# Substitutions in an antibody Fv against a Thorarchaeota winged helix protein

The binder covered a patch of helix and neighbouring strands, rich in charged side chains, on a winged helix DNA-binding domain-containing protein from Candidatus Thorarchaeota. All structures and binding outcomes here were computed predictions, and none was measured.

Target sequence: MGLDGDLLSALVGLMEEDRETMVPTRLSILVYLYFTQNATFPVLQKKLGLTSGNLSSHLRKLEELGLIRISKRFVDLKPTTFAVLTKEGAERVRNQMVRMRELVSMVVNKEPKSEE

Starting Fv: VH: EVQLVESGGGLVKPGGSLKLSCAASGFTFSSYWMSWVRQTPEKRLELVAHIFKSGSLTYYPDTVKGRFTISRDNAKNTLYLQMSSLKSEDTAMYYCTRDGSKKNEFAYWGQGTTLTVSS VL: DIVMTQSHKFMSTSVGDRVSITCKASQDVNNYLAWYQQRPGQSPKLLIYSASNRHTGVPDRFTGSGSGTDFTFTISSVQAEDLAVYYCQQGLGLNDTFGGGTKLEIK

Computed backbone of the complex, before any changes:
Amino acid sequence: MGLDGDLLSALVGLMEEDRETMVPTRLSILVYLYFTQNATFPVLQKKLGLTSGNLSSHLRKLEELGLIRISKRFVDLKPTTFAVLTKEGAERVRNQMVRMRELVSMVVNKEPKSEE
Amino acid sequence: EVQLVESGGGLVKPGGSLKLSCAASGFTFSSYWMSWVRQTPEKRLELVAHIFKSGSLTYYPDTVKGRFTISRDNAKNTLYLQMSSLKSEDTAMYYCTRDGSKKNEFAYWGQGTTLTVSS
Amino acid sequence: DIVMTQSHKFMSTSVGDRVSITCKASQDVNNYLAWYQQRPGQSPKLLIYSASNRHTGVPDRFTGSGSGTDFTFTISSVQAEDLAVYYCQQGLGLNDTFGGGTKLEIK
């Protein structure tokens, strides 16, 4: 049994179409926001265990991609940064998760070549 | 040209259900997010729902979440809003809109269809 | 929810006047702000998106400015057909919200 052409096409598609959002930290931020719609910088930092510089870098990239927006407001008299999921971001996460589910299903439901 | 034509509005008692339709033409329907926006008798505009291009993902504000279902049939160029557990607060003119996912604006609106929830 | 406040519900003006309508957001919405016109008996019509960009076909007497929390919509020389209610709308995330509207009356 060789590799399925559909499986190879799915793998290439993942690398080409989802490259920037398959970064584990960015994926985690997007999935978290998919369910929460927005989150403060401190909440994301705590939940994901990141330094402020690392988190700031990933948020900036996600904003450049149009997948989140950065909003600032005062919470307890302190300026607080919020990451807000955009419509494009929500659509991208959903489509990416669908593609990943399909890929996982191809691998999990098929056996590798039998050895004898 | 872009045309959006709503239908299905009417008078319903509290607790009742109603389904709205919106016929779309003049653009590639499946390429756009679609939304419902309502205007209350007090003339306030309120988002009701968003639906993504494929129909696979939706968004609802808390005021209607769990009671309203947006859907679309891209083969028929038609947007739907299924409403249930209706309240007097749902009385409004309901507009079908073409939603701008990147600019977050409602560039095209239908003429609207009226829902009245009254005992 | 992000609350959008238009402090004046009514404004009265004359043809040829310059008029400005304000909109304040309860939190920073960057430039994700649109303005709509609704003439009597009509559906809302998009005039301004991204705070300052005119939608296709909108006359250049209509302008928008501002960012963050404070936004202004200006008609540089009011025409009779500008009798309408004007709404702002923030689109920062998925829960789009609208201001209460400002009705422009022509003397």

Numbering runs sequentially along each chain rather than following an antibody scheme. H: and L: mark the binder's heavy and light chains, and residues without a prefix belong to the target.

At the start, the heavy chain lay against the helix bearing K87, A90, E91 and R94, and also reached Y34 and Q37. The light chain covered the strand residues R69, S71, R73 and V84, and met the heavy chain at K87. A script chose the substitutions, each made on the current lead, the best design up to that point.

## L:Q27W

L:Q27, in CDR-L1, hydrogen-bonded to S71 and R73 and rested against R73. Benchmarked against the starting design, the L:Q27W variant ranked far higher for predicted binding and became the current lead.

The tryptophan gave up those hydrogen bonds but packed against S71, R73 and F82. An indole can cover both an arginine side chain and a neighbouring aromatic ring, and that broad contact was probably worth more than the glutamine's polar bonds.

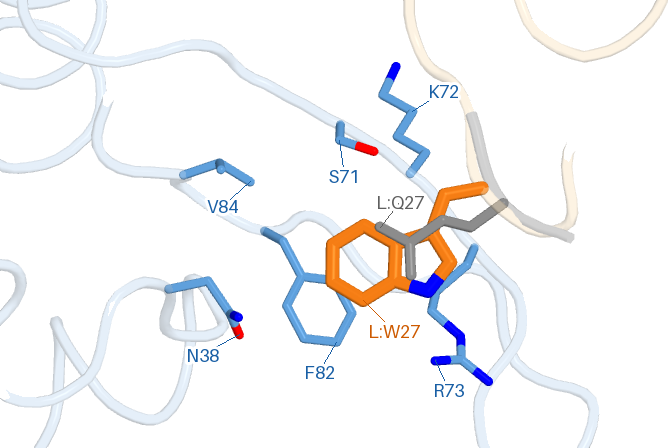
L:Q27W beside S71, R73 and F82, with the old side chain in gray, the new one in orange and target residues in blue. Throughout, dashed lines are the polar contacts of just the one model drawn; the text follows the consensus of the predictions, so the two can differ.

## H:N104W

H:N104, in CDR-H3, lay against K87. The model indicated that H:N104W weakened the interface, and the substitution was dropped.

The tryptophan touched both K87 and E91, and new contacts appeared elsewhere, including one between L:L94 and A90. However, K87 lost its packing with H:H50 and its salt bridge with H:D99, while L:D28 lost a backbone hydrogen bond to K72. The large ring may have disturbed the residues already gathered around K87.

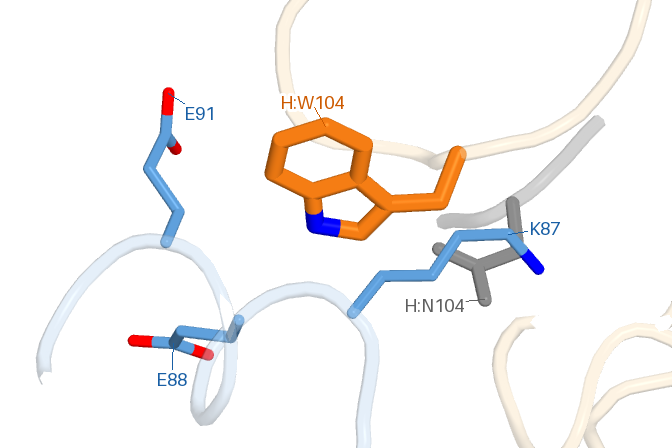
H:N104W near K87, E88 and E91, with the old binder laid onto the new pose.

## H:K53S

H:K53, in CDR-H2, only grazed E91 in the current lead. For the H:K53S variant, the predicted strength of binding stayed about the same, and the lysine was kept.

The serine hydrogen-bonded to E91. The lysine had apparently contributed little despite its complementary charge, and a new hydrogen bond to a glutamate may scarcely have repaid the loss of bonds to water.

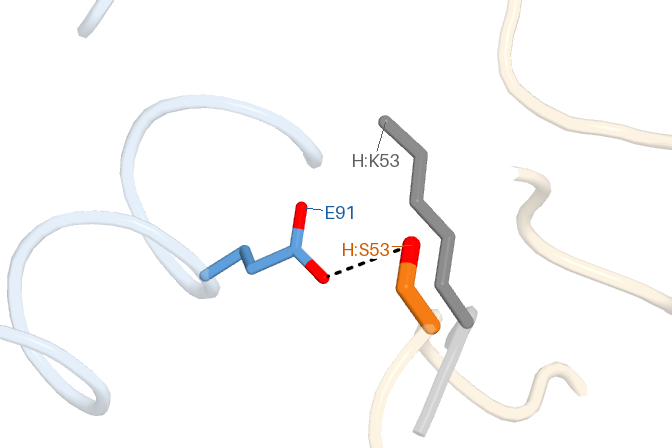
H:K53S beside E91.

## H:S56T

H:S56, also in CDR-H2, made a backbone hydrogen bond with R94. Variant H:S56T was predicted to preserve affinity and did not displace the current lead.

The threonine made the same bond. Its extra methyl group found no new partner, which likely explains why the exchange mattered so little.

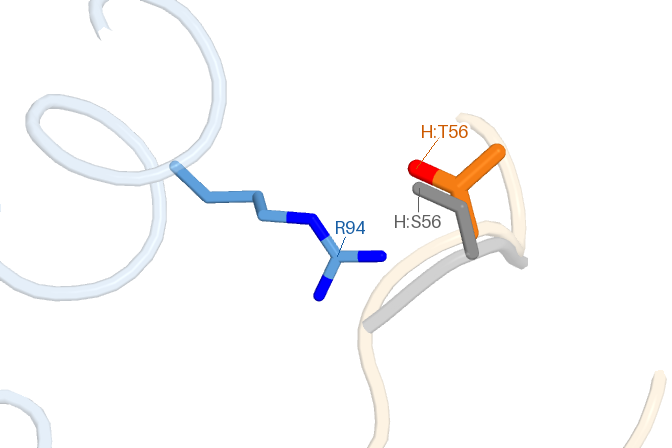
H:S56T beside R94.

## L:G93D

L:G93, in CDR-L3, sat at the fringe of contact with R69, V84, L85 and K87. Against the current lead, the L:G93D variant ranked lower for predicted binding and was set aside.

The aspartate formed a salt bridge with R69, but the binder shifted on the target. L:I2 and L:W27 came to rest on R69, while CDR-H2 lost the contacts of H:H50 with K87, H:F52 with E91 and H:S56 with R94. Accommodating a side chain in place of glycine seems to have cost more at the helix than the charge pair returned.

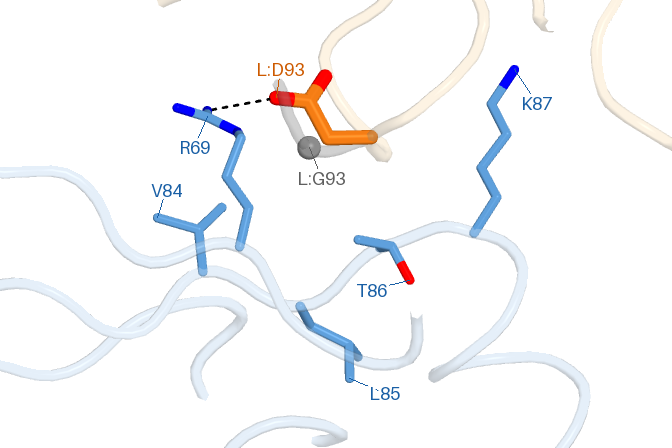
L:G93D among R69, V84, L85 and K87.

## H:K53P

H:K53 remained in the current lead, in marginal contact with E91. In the model, H:K53P weakened the interface, so it was not carried forward.

The proline had no stable contact with the target. Because serine had been tolerated, losing the lysine's charge was an unlikely cause. Proline restricts the backbone and cannot donate a hydrogen bond, and either property may have suited this loop poorly.

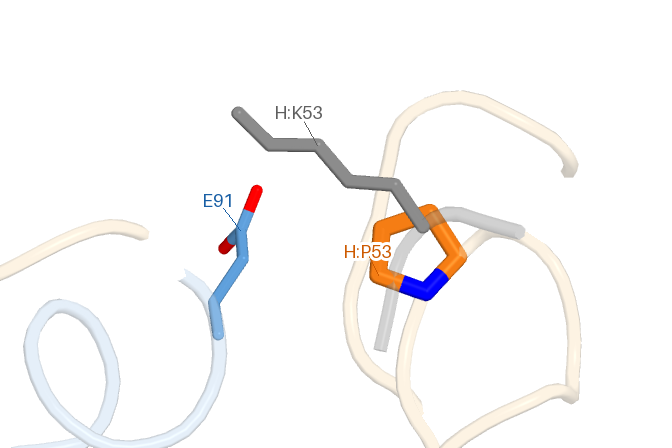
H:K53P near E91.

## H:D99S

H:D99, in CDR-H3, packed against K87 and formed a salt bridge with it. For the H:D99S variant, the computed strength of binding held roughly steady, leaving the current lead unchanged.

The serine made no lasting contact with the target. H:W33 lost its hydrogen bond to E91 and H:N104 its contact with K87, but H:K103 settled against K87 and paired with E88 and E91. These new interactions may have offset the losses, making the original salt bridge dispensable.

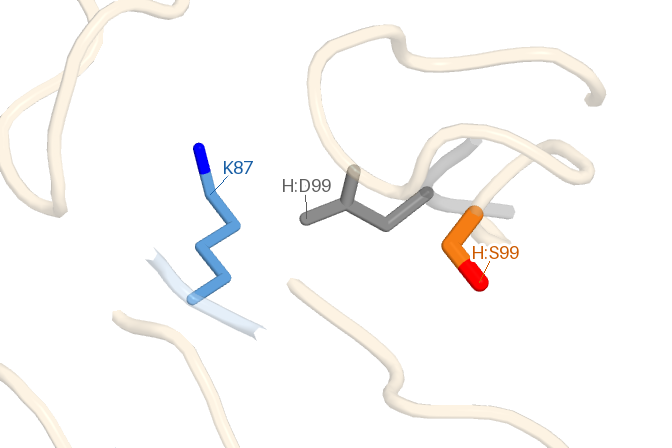
H:D99S near K87.

## H:W33Q

H:W33, in CDR-H1, lay across K87 and E91 and hydrogen-bonded to E91. Variant H:W33Q was predicted to lower affinity and was discarded.

The glutamine kept a hydrogen bond to E91 but not the ring's packing. H:K53 gained a backbone hydrogen bond with E91, whereas H:N104 left K87 and L:Y32 lost its bond to R69. The cost could have come from these more distant losses as well as from the missing ring.

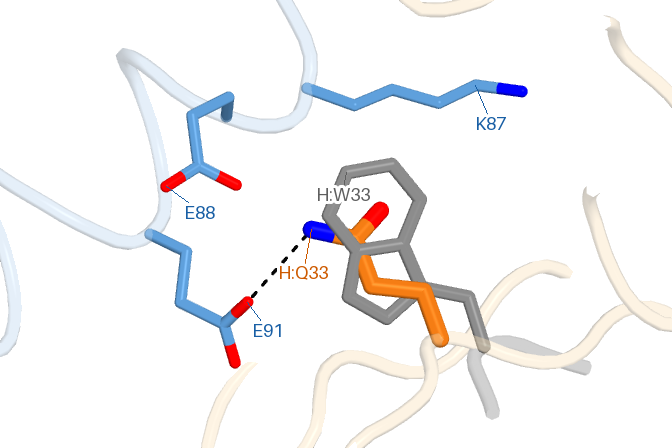
H:W33Q beside K87, E88 and E91.

## H:D99R

H:D99 still held its salt bridge and packing with K87. Compared with the current lead, the H:D99R variant ranked far lower for predicted binding and was rejected.

No reliable pose emerged, so its contacts could not be read. Since serine had been tolerated, the arginine itself was the probable problem: a long, positive side chain where the binder met a positive lysine.

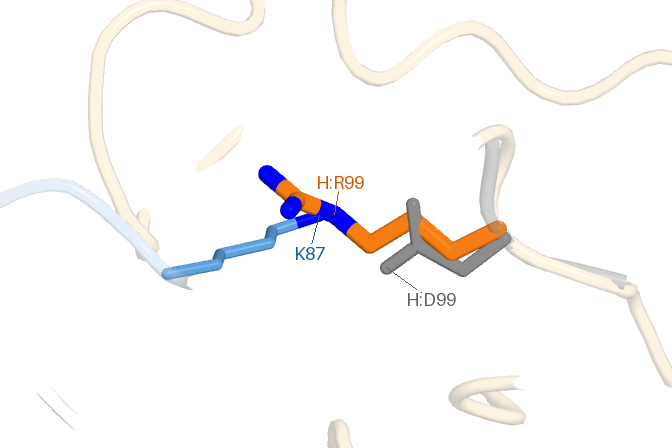
H:D99R near K87, with the variant laid onto the earlier design's pose.

## L:L94F

L:L94, in CDR-L3, rested on K87. The model suggested that L:L94F weakened the interface, and the leucine stayed.

The phenylalanine touched T86 and A90 as well as K87, and L:W27 gained a hydrogen bond to S71. Meanwhile, the backbone bond between L:D28 and K72 disappeared. The larger ring may have nudged the light chain away from that strand, although the contacts did not settle the cause.

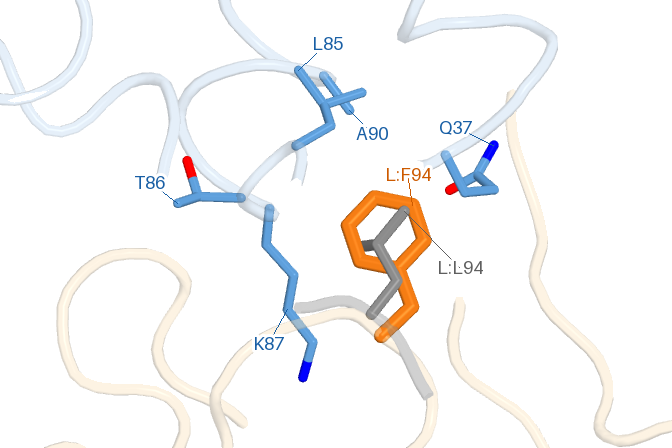
L:L94F beside T86, K87 and A90.

## H:N104D

H:N104 was still packed against K87. For the H:N104D variant, the predicted strength of binding grew, and it became the current lead.

The aspartate only brushed R69 and K87. L:N30 gained a hydrogen bond to the backbone of I70, and L:W27 slipped off S71. These contacts alone hardly explained the gain. A plausible reason was electrostatic: aspartate placed a negative charge near two positive side chains without the bulk that tryptophan had brought.

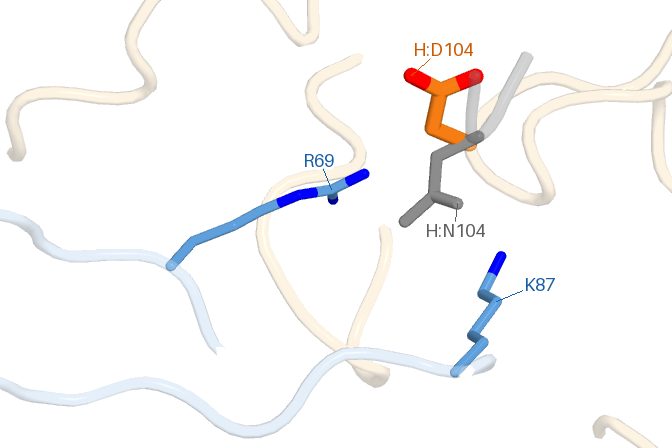
H:N104D near R69 and K87.

## H:D99L

With H:N104D in place, H:D99 made only faint contact with K87. Variant H:D99L was predicted to enhance affinity and took over as the current lead.

The leucine packed against K87. L:G93 gained a backbone hydrogen bond with K87, L:L94 reached A90 and L:W27 returned to S71, although L:N30 released I70. Leucine probably suited the hydrocarbon stem of the lysine, offering packing that serine had lacked without arginine's charge. It was tested only alongside H:D104, so its benefit may have depended on that nearby acid.

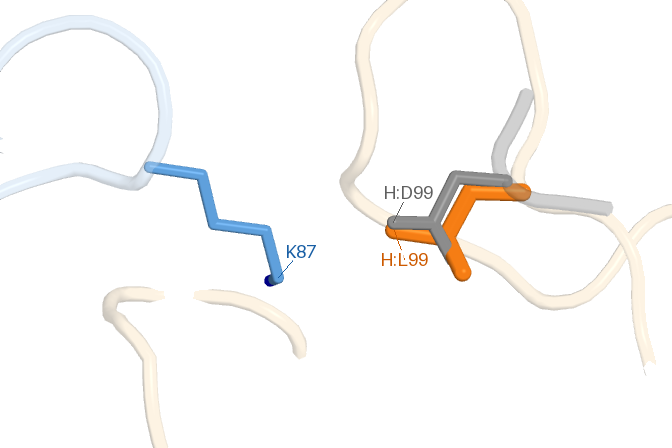
H:D99L beside K87.

## L:L92Q

L:L92, in CDR-L3, packed against R69 and V84 and made a backbone hydrogen bond with R69. Set against the current lead, the L:L92Q variant ranked lower for predicted binding and was not kept.

The glutamine retained both interactions with R69 but lost V84, and the backbone bond between L:D28 and K72 also went. A polar amide was probably a poorer partner for the valine than leucine's branched hydrocarbon.

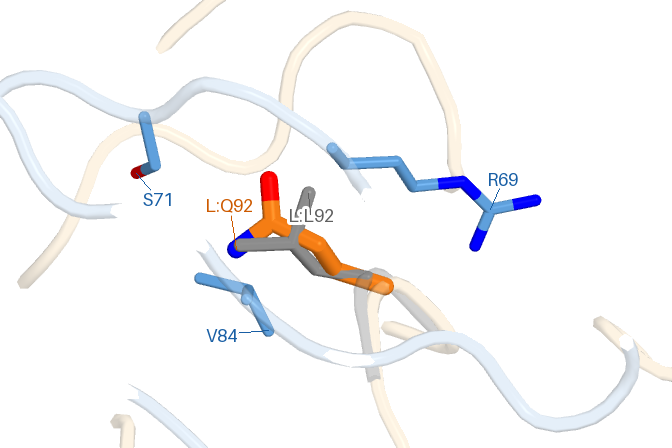
L:L92Q near R69, S71 and V84.

## H:W33D

H:W33 still covered K87 and E91 and hydrogen-bonded to the latter. According to the model, H:W33D left the interface about as strong as before, and the current lead was retained.

The aspartate sat close to the like-charged E91, and H:L99 lost contact with K87. However, H:F52 moved against K87, and H:K103 switched its salt bridge from E88 to E91, which may have compensated. The contacts did not fully explain why aspartate was tolerated when glutamine had not been, and the two were tested on different leads.

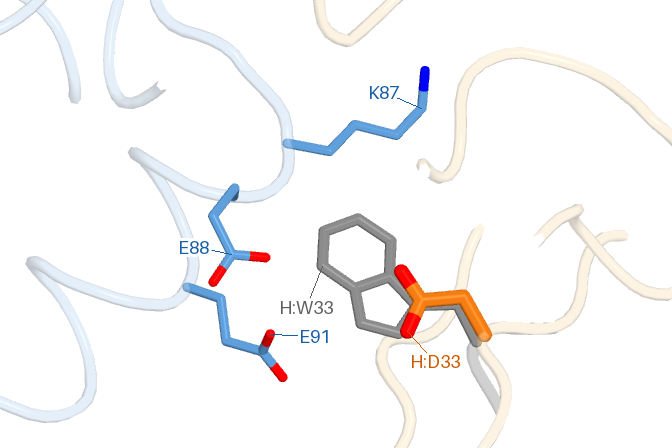
H:W33D beside K87, E88 and E91.

## The final design

The best design carried L:Q27W+H:N104D+H:D99L and ranked far above the start for predicted binding. Its modelled interface was moderately confident. In that model, H:D104 formed a salt bridge with R69, and L:W27 reached N38 and V84 as well as S71, R73 and F82.

Final Fv: VH: EVQLVESGGGLVKPGGSLKLSCAASGFTFSSYWMSWVRQTPEKRLELVAHIFKSGSLTYYPDTVKGRFTISRDNAKNTLYLQMSSLKSEDTAMYYCTRLGSKKDEFAYWGQGTTLTVSS VL: DIVMTQSHKFMSTSVGDRVSITCKASWDVNNYLAWYQQRPGQSPKLLIYSASNRHTGVPDRFTGSGSGTDFTFTISSVQAEDLAVYYCQQGLGLNDTFGGGTKLEIK

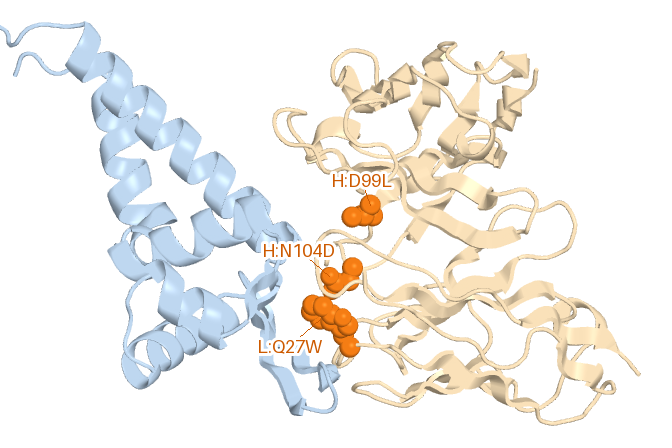
The whole final complex, with the target in pale blue, the binder in pale orange and the side chains that differ from the start as orange spheres.

## What this target wants from a binder

On the strands, the predictions favored a broad aromatic side chain at L:27, over R73 and F82, and leucine at L:92, against V84. R69 was held by L:Y32, the CDR-L3 backbone and a small acidic residue at H:104. The backbone bond between L:D28 and K72 looked worth protecting, since several weaker variants lost it.

On the helix, they favored surrounding K87 with packing from H:H50, H:L99 and L:L94, while L:D96 paired with its charge. H:F52 and H:L57 covered the stretch from A90 to R94, though neither was varied. H:W33 packed on K87 and E91 but was not indispensable, and H:53 and H:56 tolerated small hydroxyl side chains.

The predictions argued most strongly against arginine at H:99. They also disfavored large rings at H:104 and L:94, aspartate at L:93, proline at H:53, and glutamine at L:92 or H:33. A new salt bridge or wider local contact was no guarantee of better predicted binding when contacts elsewhere were lost.